The target was an HNH endonuclease from Mycobacteriales, or possibly one domain of it.

Target sequence: MQIIADEKRKARKPHRCMTCGRTIDPGETYRHTRTVDGRDIWTWKECAHCGAMMTILRLWDWAEDDGFNPDWINGFEPTTIAEARIFIGWRRKWRRKDGTLREVPEVVGRA

Starting minibinder: QLSPAKRARLRRIYRRLLAAAKAAMKKAMAAAKAKKKKKKKKKLSPRALLFKYLFMVMQKKLSDDEAEDMLDFIDQ

Folding the sequences together gives this model.
Amino acid sequence: MQIIADEKRKARKPHRCMTCGRTIDPGETYRHTRTVDGRDIWTWKECAHCGAMMTILRLWDWAEDDGFNPDWINGFEPTTIAEARIFIGWRRKWRRKDGTLREVPEVVGRA
Amino acid sequence: QLSPAKRARLRRIYRRLLAAAKAAMKKAMAAAKAKKKKKKKKKLSPRALLFKYLFMVMQKKLSDDEAEDMLDFIDQ
């Protein structure tokens, strides 16, 4: 499996996040990835929140040659408060109790 | 965002959850020893291991809203 395009786009219409299943609303910035797997080309759309989560929780380390299955996230076992907050955020499709969208988790560790 | 009354309630709940987490962790360690299980898991600090079990108990006993309130309490 090869990534042949990986970019951020501003949504012009509703899209579905393939990692958490929430609707990405027009105006949001989201990750747009195209991959080649043998003869198949397919598109991966991911909200900014899930992109941050995959980095922070290091979930891309679970991927093998055949990619990552979002259902695997159900097996994540938080060992810190920060990880637990992100995991619950994912389960709630990044919504607060009042239905508003949470802030994108901050990716730290740049040096 | 936590009132004194809510904080006191969360503290009482936390004590019960922590006791349950410690019991679950002790039971898991005893079962592994008794069954002579192979060790293939990553090493976790005692604190991280306890948190893992605490969060597992929270997931069983609390709604997501209650769990987030509990995390706010623990973090303060």

All structures and binding changes here came from prediction, and none was measured.

The first variant gave the binder isoleucine in place of Phe55 and asparagine in place of Leu71. It was predicted to bind far worse, with no reliable pose. In the parent, the best design so far, Phe55 in helix 3 lay against the target's Pro78, Ala84, Phe87 and Ile88, and Leu71 in helix 4 against Ala84 and Arg85. Shrinking one hydrophobic side chain and making the other polar probably undermined their shared patch.

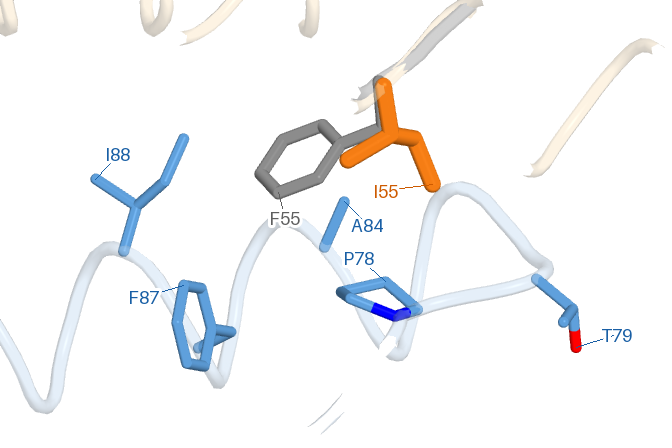
Isoleucine (new, orange) in place of Phe55 (old, gray), laid onto the parent's pose near target Pro78, Ala84, Phe87 and Ile88 (blue). Throughout, dashed lines are the polar contacts of just the one model drawn; the text counts only contacts that most of the models share.

Arginine in place of Phe55, with isoleucine in place of Asp72, was computed to be highly unfavorable and left the pose uncertain. The first mutation brought a charge to a nonpolar surface, and the second removed the acid that had paired with target Arg85. Either could have been responsible.

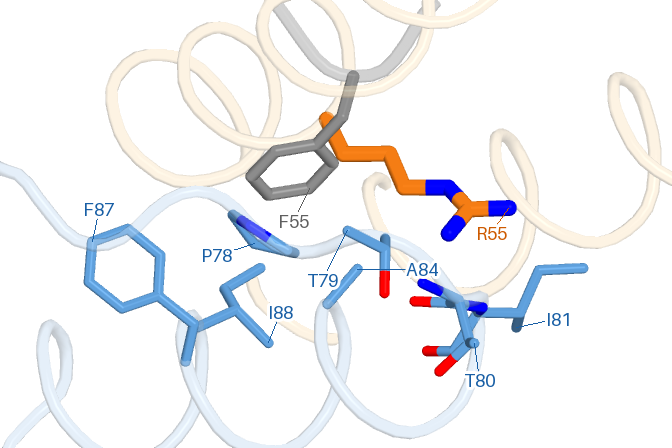
Arginine in place of Phe55, with target Pro78, Ala84, Phe87 and Ile88.

With arginine in place of Gln59 and threonine in place of Ala67, predicted binding was essentially unchanged. Both original residues had only grazed the target. Arg59 now rested on target Phe87 and Thr67 on Ile88, but Arg59 also approached the positive Arg91, so repulsion may have offset the added packing.

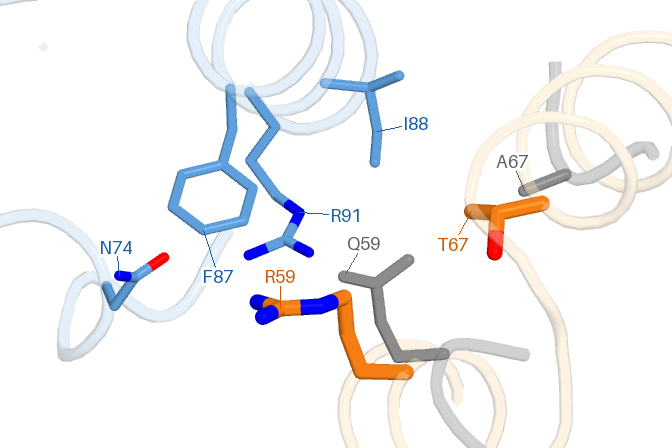
Arginine in place of Gln59 and threonine in place of Ala67, near target Phe87, Ile88 and Arg91.

The next variant had histidine in place of Ala48, isoleucine in place of Phe51 and tyrosine in place of Ile74. These were predicted to be very harmful, and no dependable pose emerged. Phe51 in helix 3 had covered the target's Pro78 through Ile81 as well as Ala84, a span isoleucine probably could not match. The larger residues at 48 and 74 might also have crowded target Thr79 and Ile81.

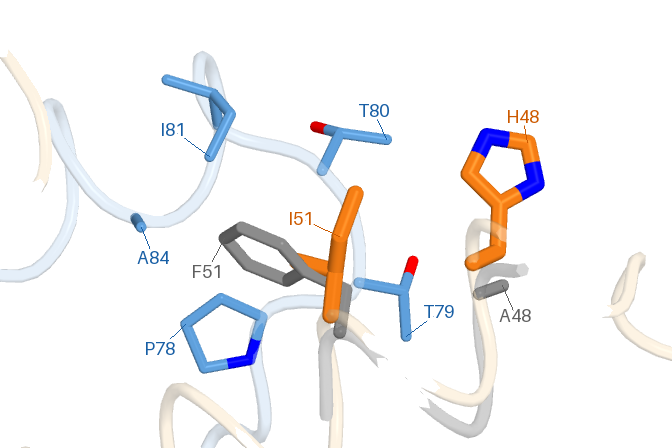
Isoleucine in place of Phe51 and histidine in place of Ala48, near target Pro78, Thr79, Ile81 and Ala84.

Isoleucine in place of both Leu44 and Ala67 was predicted to boost binding, and this variant became the parent. In helix 4, Ile67 packed against target Ile88, which alanine had hardly reached, while binder Asp64 lost its contact there. The loop residue Ile44 touched target Thr79 less than leucine had. The added hydrophobic contact at 67 seemed the likelier cause, though it was not tested alone.

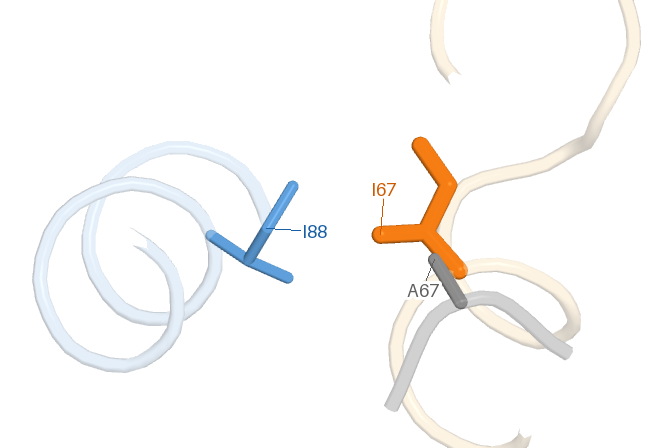
Isoleucine in place of Ala67, beside target Ile88.

Tyrosine in place of Asp65 and methionine in place of Leu71 were predicted to be harmless but no improvement, so the parent stayed. Tyr65 gave up a salt bridge to target Arg92 and lay along Arg92 and Lys97. Met71 kept leucine's contacts with target Ala84 and Arg85 and also reached Ile81, suggesting that another flexible hydrophobic residue could serve there.

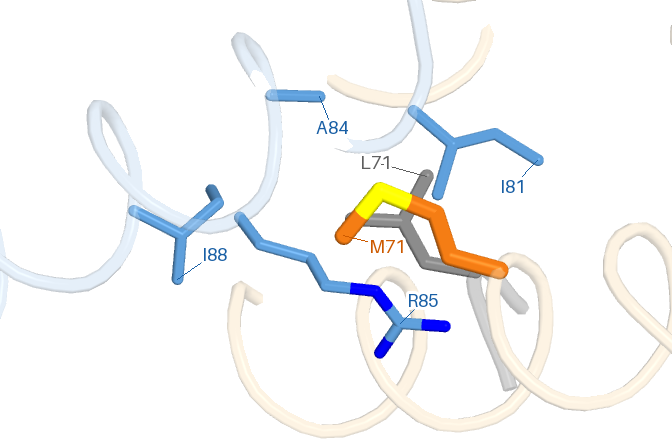
Methionine in place of Leu71, with target Ile81, Ala84 and Arg85.

A variant with glutamate in place of Arg16 and arginine in place of Gln59 was predicted to bind about as well as the parent. Position 16, in helix 1, had no lasting target contact either way. In this parent Gln59 hydrogen-bonded to target Arg91. Arginine exchanged that bond for one to the backbone of target Asn74 and packing on Phe87, with like charge near Arg91, apparently an even trade.

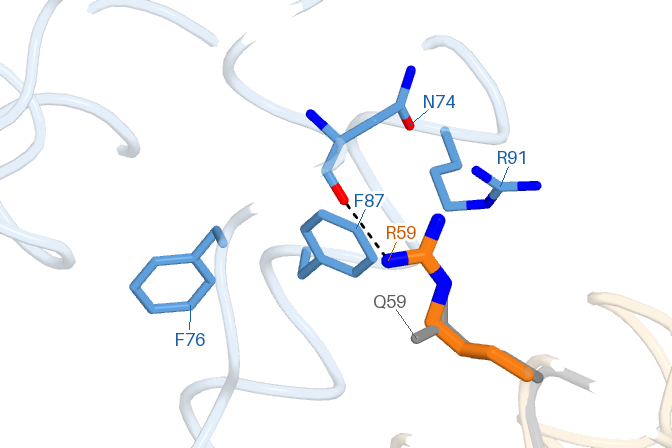
Arginine in place of Gln59, among target Asn74, Phe87 and Arg91.

Asparagine in place of Phe51, glutamate in place of Leu71 and leucine in place of Ile74 were together predicted to diminish binding sharply. The model could not place this binder with confidence. Phe51 and Leu71 had both pressed on target Ala84, and polar replacements would be costly to bury there, which probably mattered more than the conservative mutation at 74.

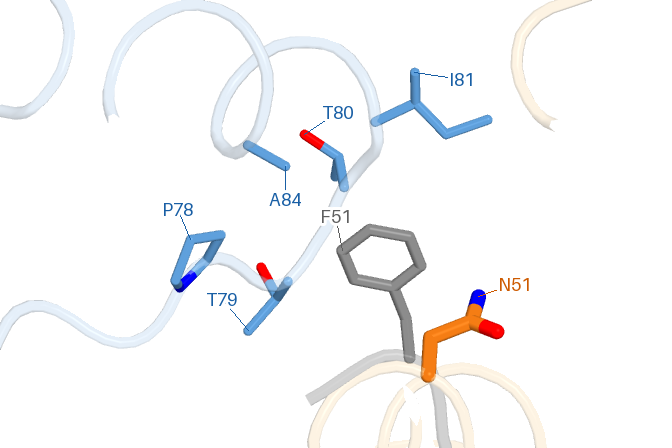
Asparagine in place of Phe51, laid onto the parent's pose near target Pro78, Thr79, Ile81 and Ala84.

The following variant carried arginine in place of Met56, methionine in place of Ile74 and alanine in place of Asp75. The set was computed to be neutral and was not kept. Ala75 still touched target Ile81 but lost the salt bridge to Arg85, and Met74 only brushed Ile81. A new salt bridge from Arg56 to target Glu77, and binder Leu71 reaching Ile81, may have compensated.

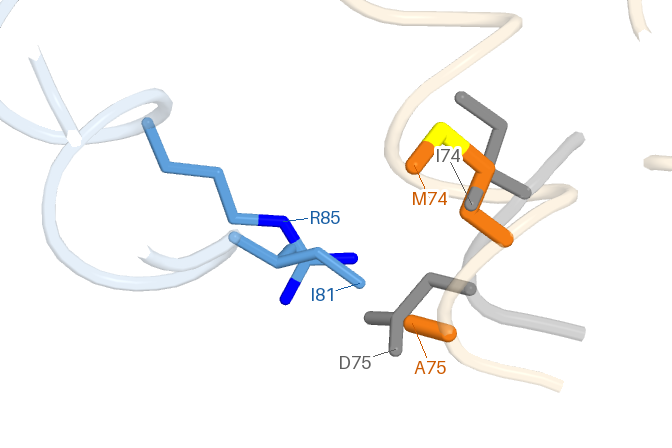
Alanine in place of Asp75 and methionine in place of Ile74, near target Ile81 and Arg85.

Predicted binding fell with valine in place of Ile44, leucine in place of Phe51 and tyrosine in place of Phe55. Leu51 no longer reached target Pro78 or Ala84, Tyr55 lost Ile88, and Val44 lost its faint contact with Thr79. Even these mild mutations thinned the packing, suggesting that the patch favored the shape of phenylalanine as well as its hydrophobicity.

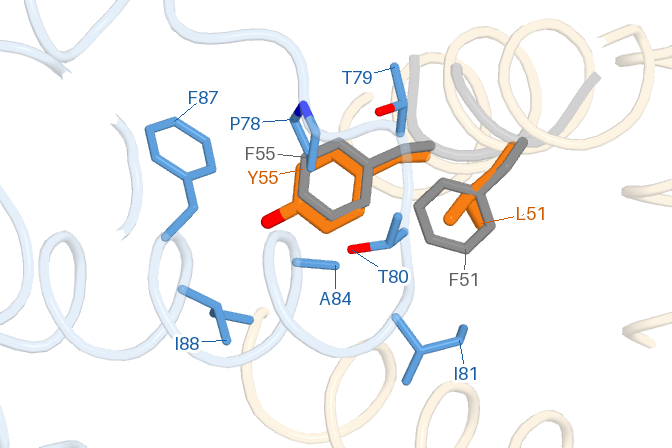
Leucine in place of Phe51 and tyrosine in place of Phe55, with target Pro78, Ala84, Phe87 and Ile88.

In helix 4, methionine in place of Ile67, leucine in place of Glu68 and phenylalanine in place of Asp75 were predicted to be strongly harmful. Met67 and Leu68 still lay on target Ile88, and Phe75 on Ile81, but the salt bridges from Glu68 to Arg92 and Arg102 and from Asp75 to Arg85 were gone. Since losing Asp75 had been tolerated earlier, Glu68 was the stronger suspect, though the bulk of Phe75 could also have hurt.

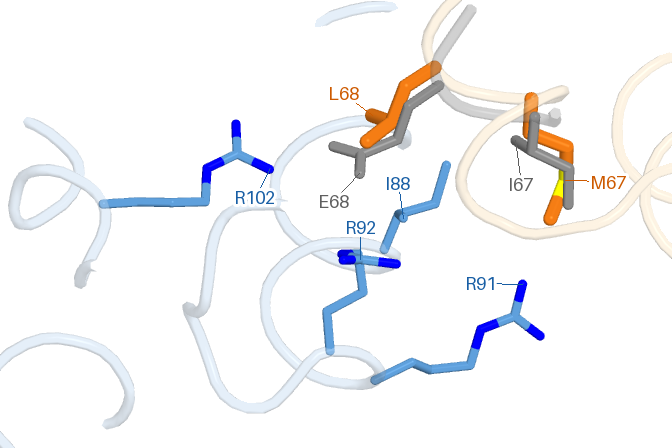
Leucine in place of Glu68 and methionine in place of Ile67, near target Ile88, Arg92 and Arg102.

Glycine in place of Ala48, paired with arginine in place of Met56, was computed to be unfavorable. The contacts did not explain this: position 48 still grazed target Thr79, and Arg56 again gained a salt bridge to Glu77. Glycine may have destabilized helix 3, since it favors helices much less than alanine does.

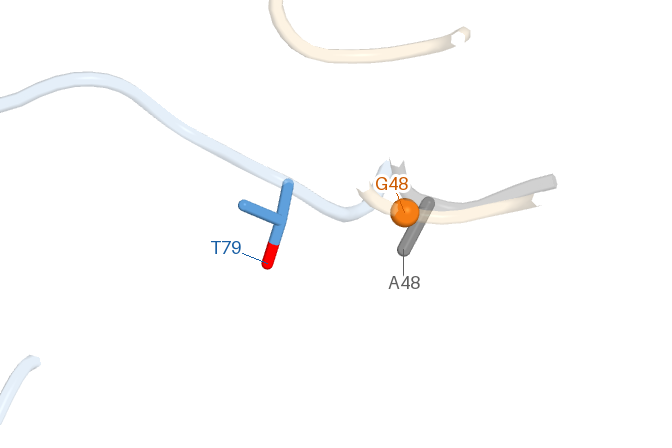
Glycine in place of Ala48, beside target Thr79.

With glycine in place of Asp64 and asparagine in place of Asp69, the binder was predicted to bind worse. Asp64 had paired with target Arg91 and leaned on Arg92, while Asp69 in this parent had paired with Lys97. Both salt bridges disappeared, so weaker attraction to this basic region was a plausible cause, perhaps compounded by glycine loosening helix 4.

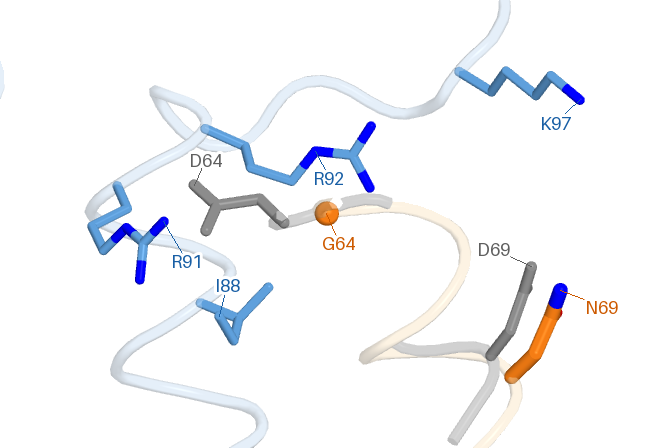
Glycine in place of Asp64 and asparagine in place of Asp69, near target Arg91, Arg92 and Lys97.

Another variant took leucine in place of Phe55, glutamate in place of Asp69 and leucine in place of Ile74. It was predicted to diminish binding. Leu55 held target Pro78 and Ala84 but fell short of Phe87 and Ile88. Glu69 kept its charge yet lost the bridge to target Lys97, and Leu74 scarcely met Ile81. Each mutation gave up a contact, so the cost could not be assigned to one.

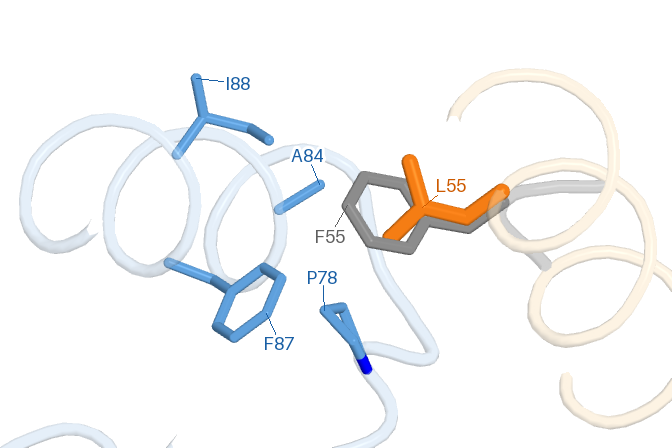
Leucine in place of Phe55, with target Pro78, Ala84, Phe87 and Ile88.

Histidine in place of Lys39, arginine in place of Lys52 and glutamate in place of Asp65 were predicted to be helpful, and all passed into the new parent. Arg52 retained the salt bridge to target Glu77 and added packing on Thr79. Glu65 shifted its salt bridge from target Arg92 to Lys97 and lay against both. Position 39, in helix 2, had no steady target contact, and Gln59 lost its hydrogen bond to target Arg91. Longer side chains of the same charge may have fitted better at 52 and 65.

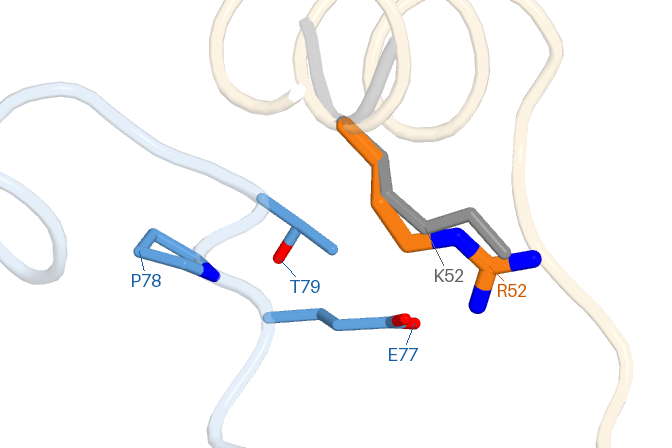
Arginine in place of Lys52, with target Glu77, Pro78 and Thr79.

Glutamine in place of Asp64, glycine in place of Asp69 and glutamine in place of Leu71 gave a variant predicted to bind much worse, without a trustworthy pose. The mutations removed the acids paired with target Arg91 and Lys97 and put a polar group where leucine had met Ala84. As in the earlier variants with a polar residue at 71, other losses clouded its share of the damage.

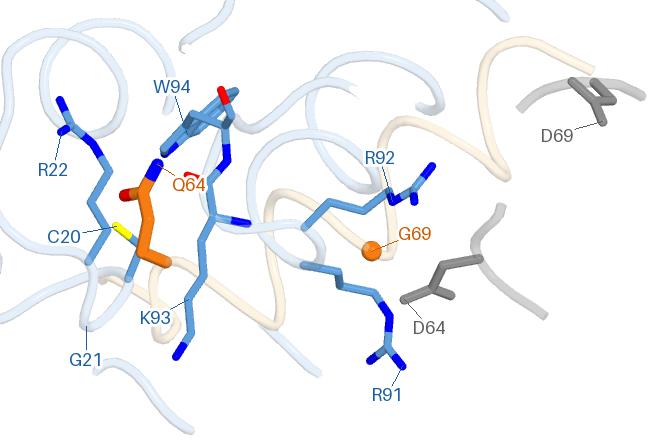
Glutamine in place of Asp64 and glycine in place of Asp69, laid onto the parent's pose near target Arg91 and Arg92.

Isoleucine in place of Ala20 and arginine in place of Gln59 were computed to be favorable, and both were kept. Gln59 had only skimmed target Phe87, whereas Arg59 packed against it and hydrogen-bonded to the backbone of target Asn74, despite the nearby Arg91. Ile20, in helix 1, made no steady target contact. Arg59 had appeared in two neutral variants, so the gain may have depended on the changed parent or on an indirect effect of Ile20.

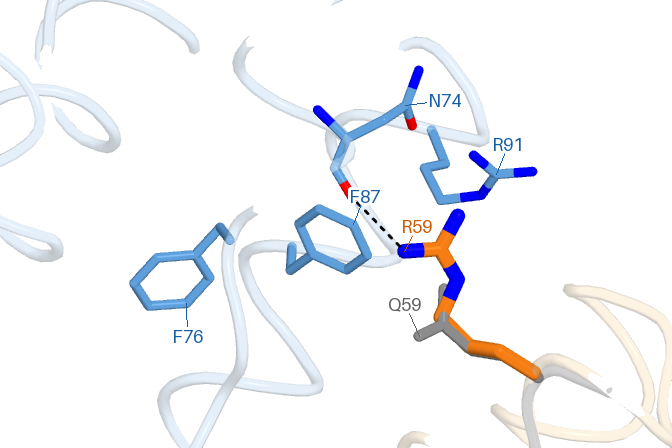
Arginine in place of Gln59, with target Asn74, Phe87 and Arg91.

That variant was the best overall, with a confidently modelled interface and far better predicted binding than the start. It carried the new residues Ile20, His39, Ile44, Arg52, Arg59, Glu65 and Ile67.

Final minibinder: QLSPAKRARLRRIYRRLLAIAKAAMKKAMAAAKAKKKKHKKKKISPRALLFRYLFMVMRKKLSDEEIEDMLDFIDQ

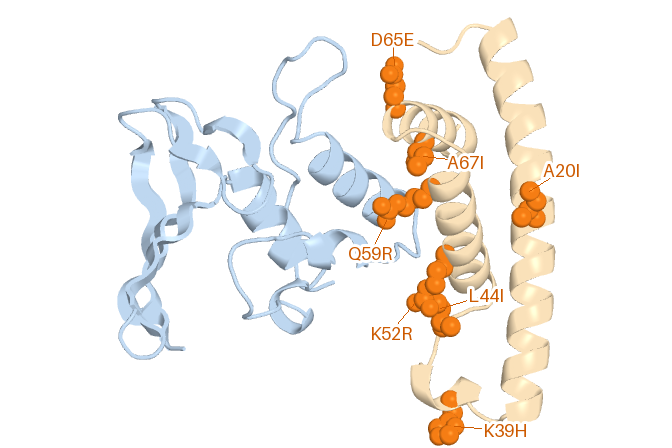
The final complex, with the target pale blue, the binder pale orange and side chains that differ from the start as orange spheres.

Against this target, the predictions favored a hydrophobic center bordered by complementary charges, although no mutation was tested alone. The center was the binder's Phe51 and Phe55, covering the target from Pro78 to Ile88, supported by leucine or methionine at 71, Ile67 on target Ile88 and Ile74 on target Ile81. Around it they favored acids at binder positions 64, 65, 68, 69 and 72, facing target Arg85, Arg91, Arg92, Lys97 and Arg102, with the charges at 65 and 75 appearing more dispensable. The best design also had Arg52 paired with target Glu77 and Arg59 reaching target Asn74 and Phe87. The predictions argued against replacing either phenylalanine, making position 71 polar, removing several acids from helix 4 at once, or putting glycine into the binding helices.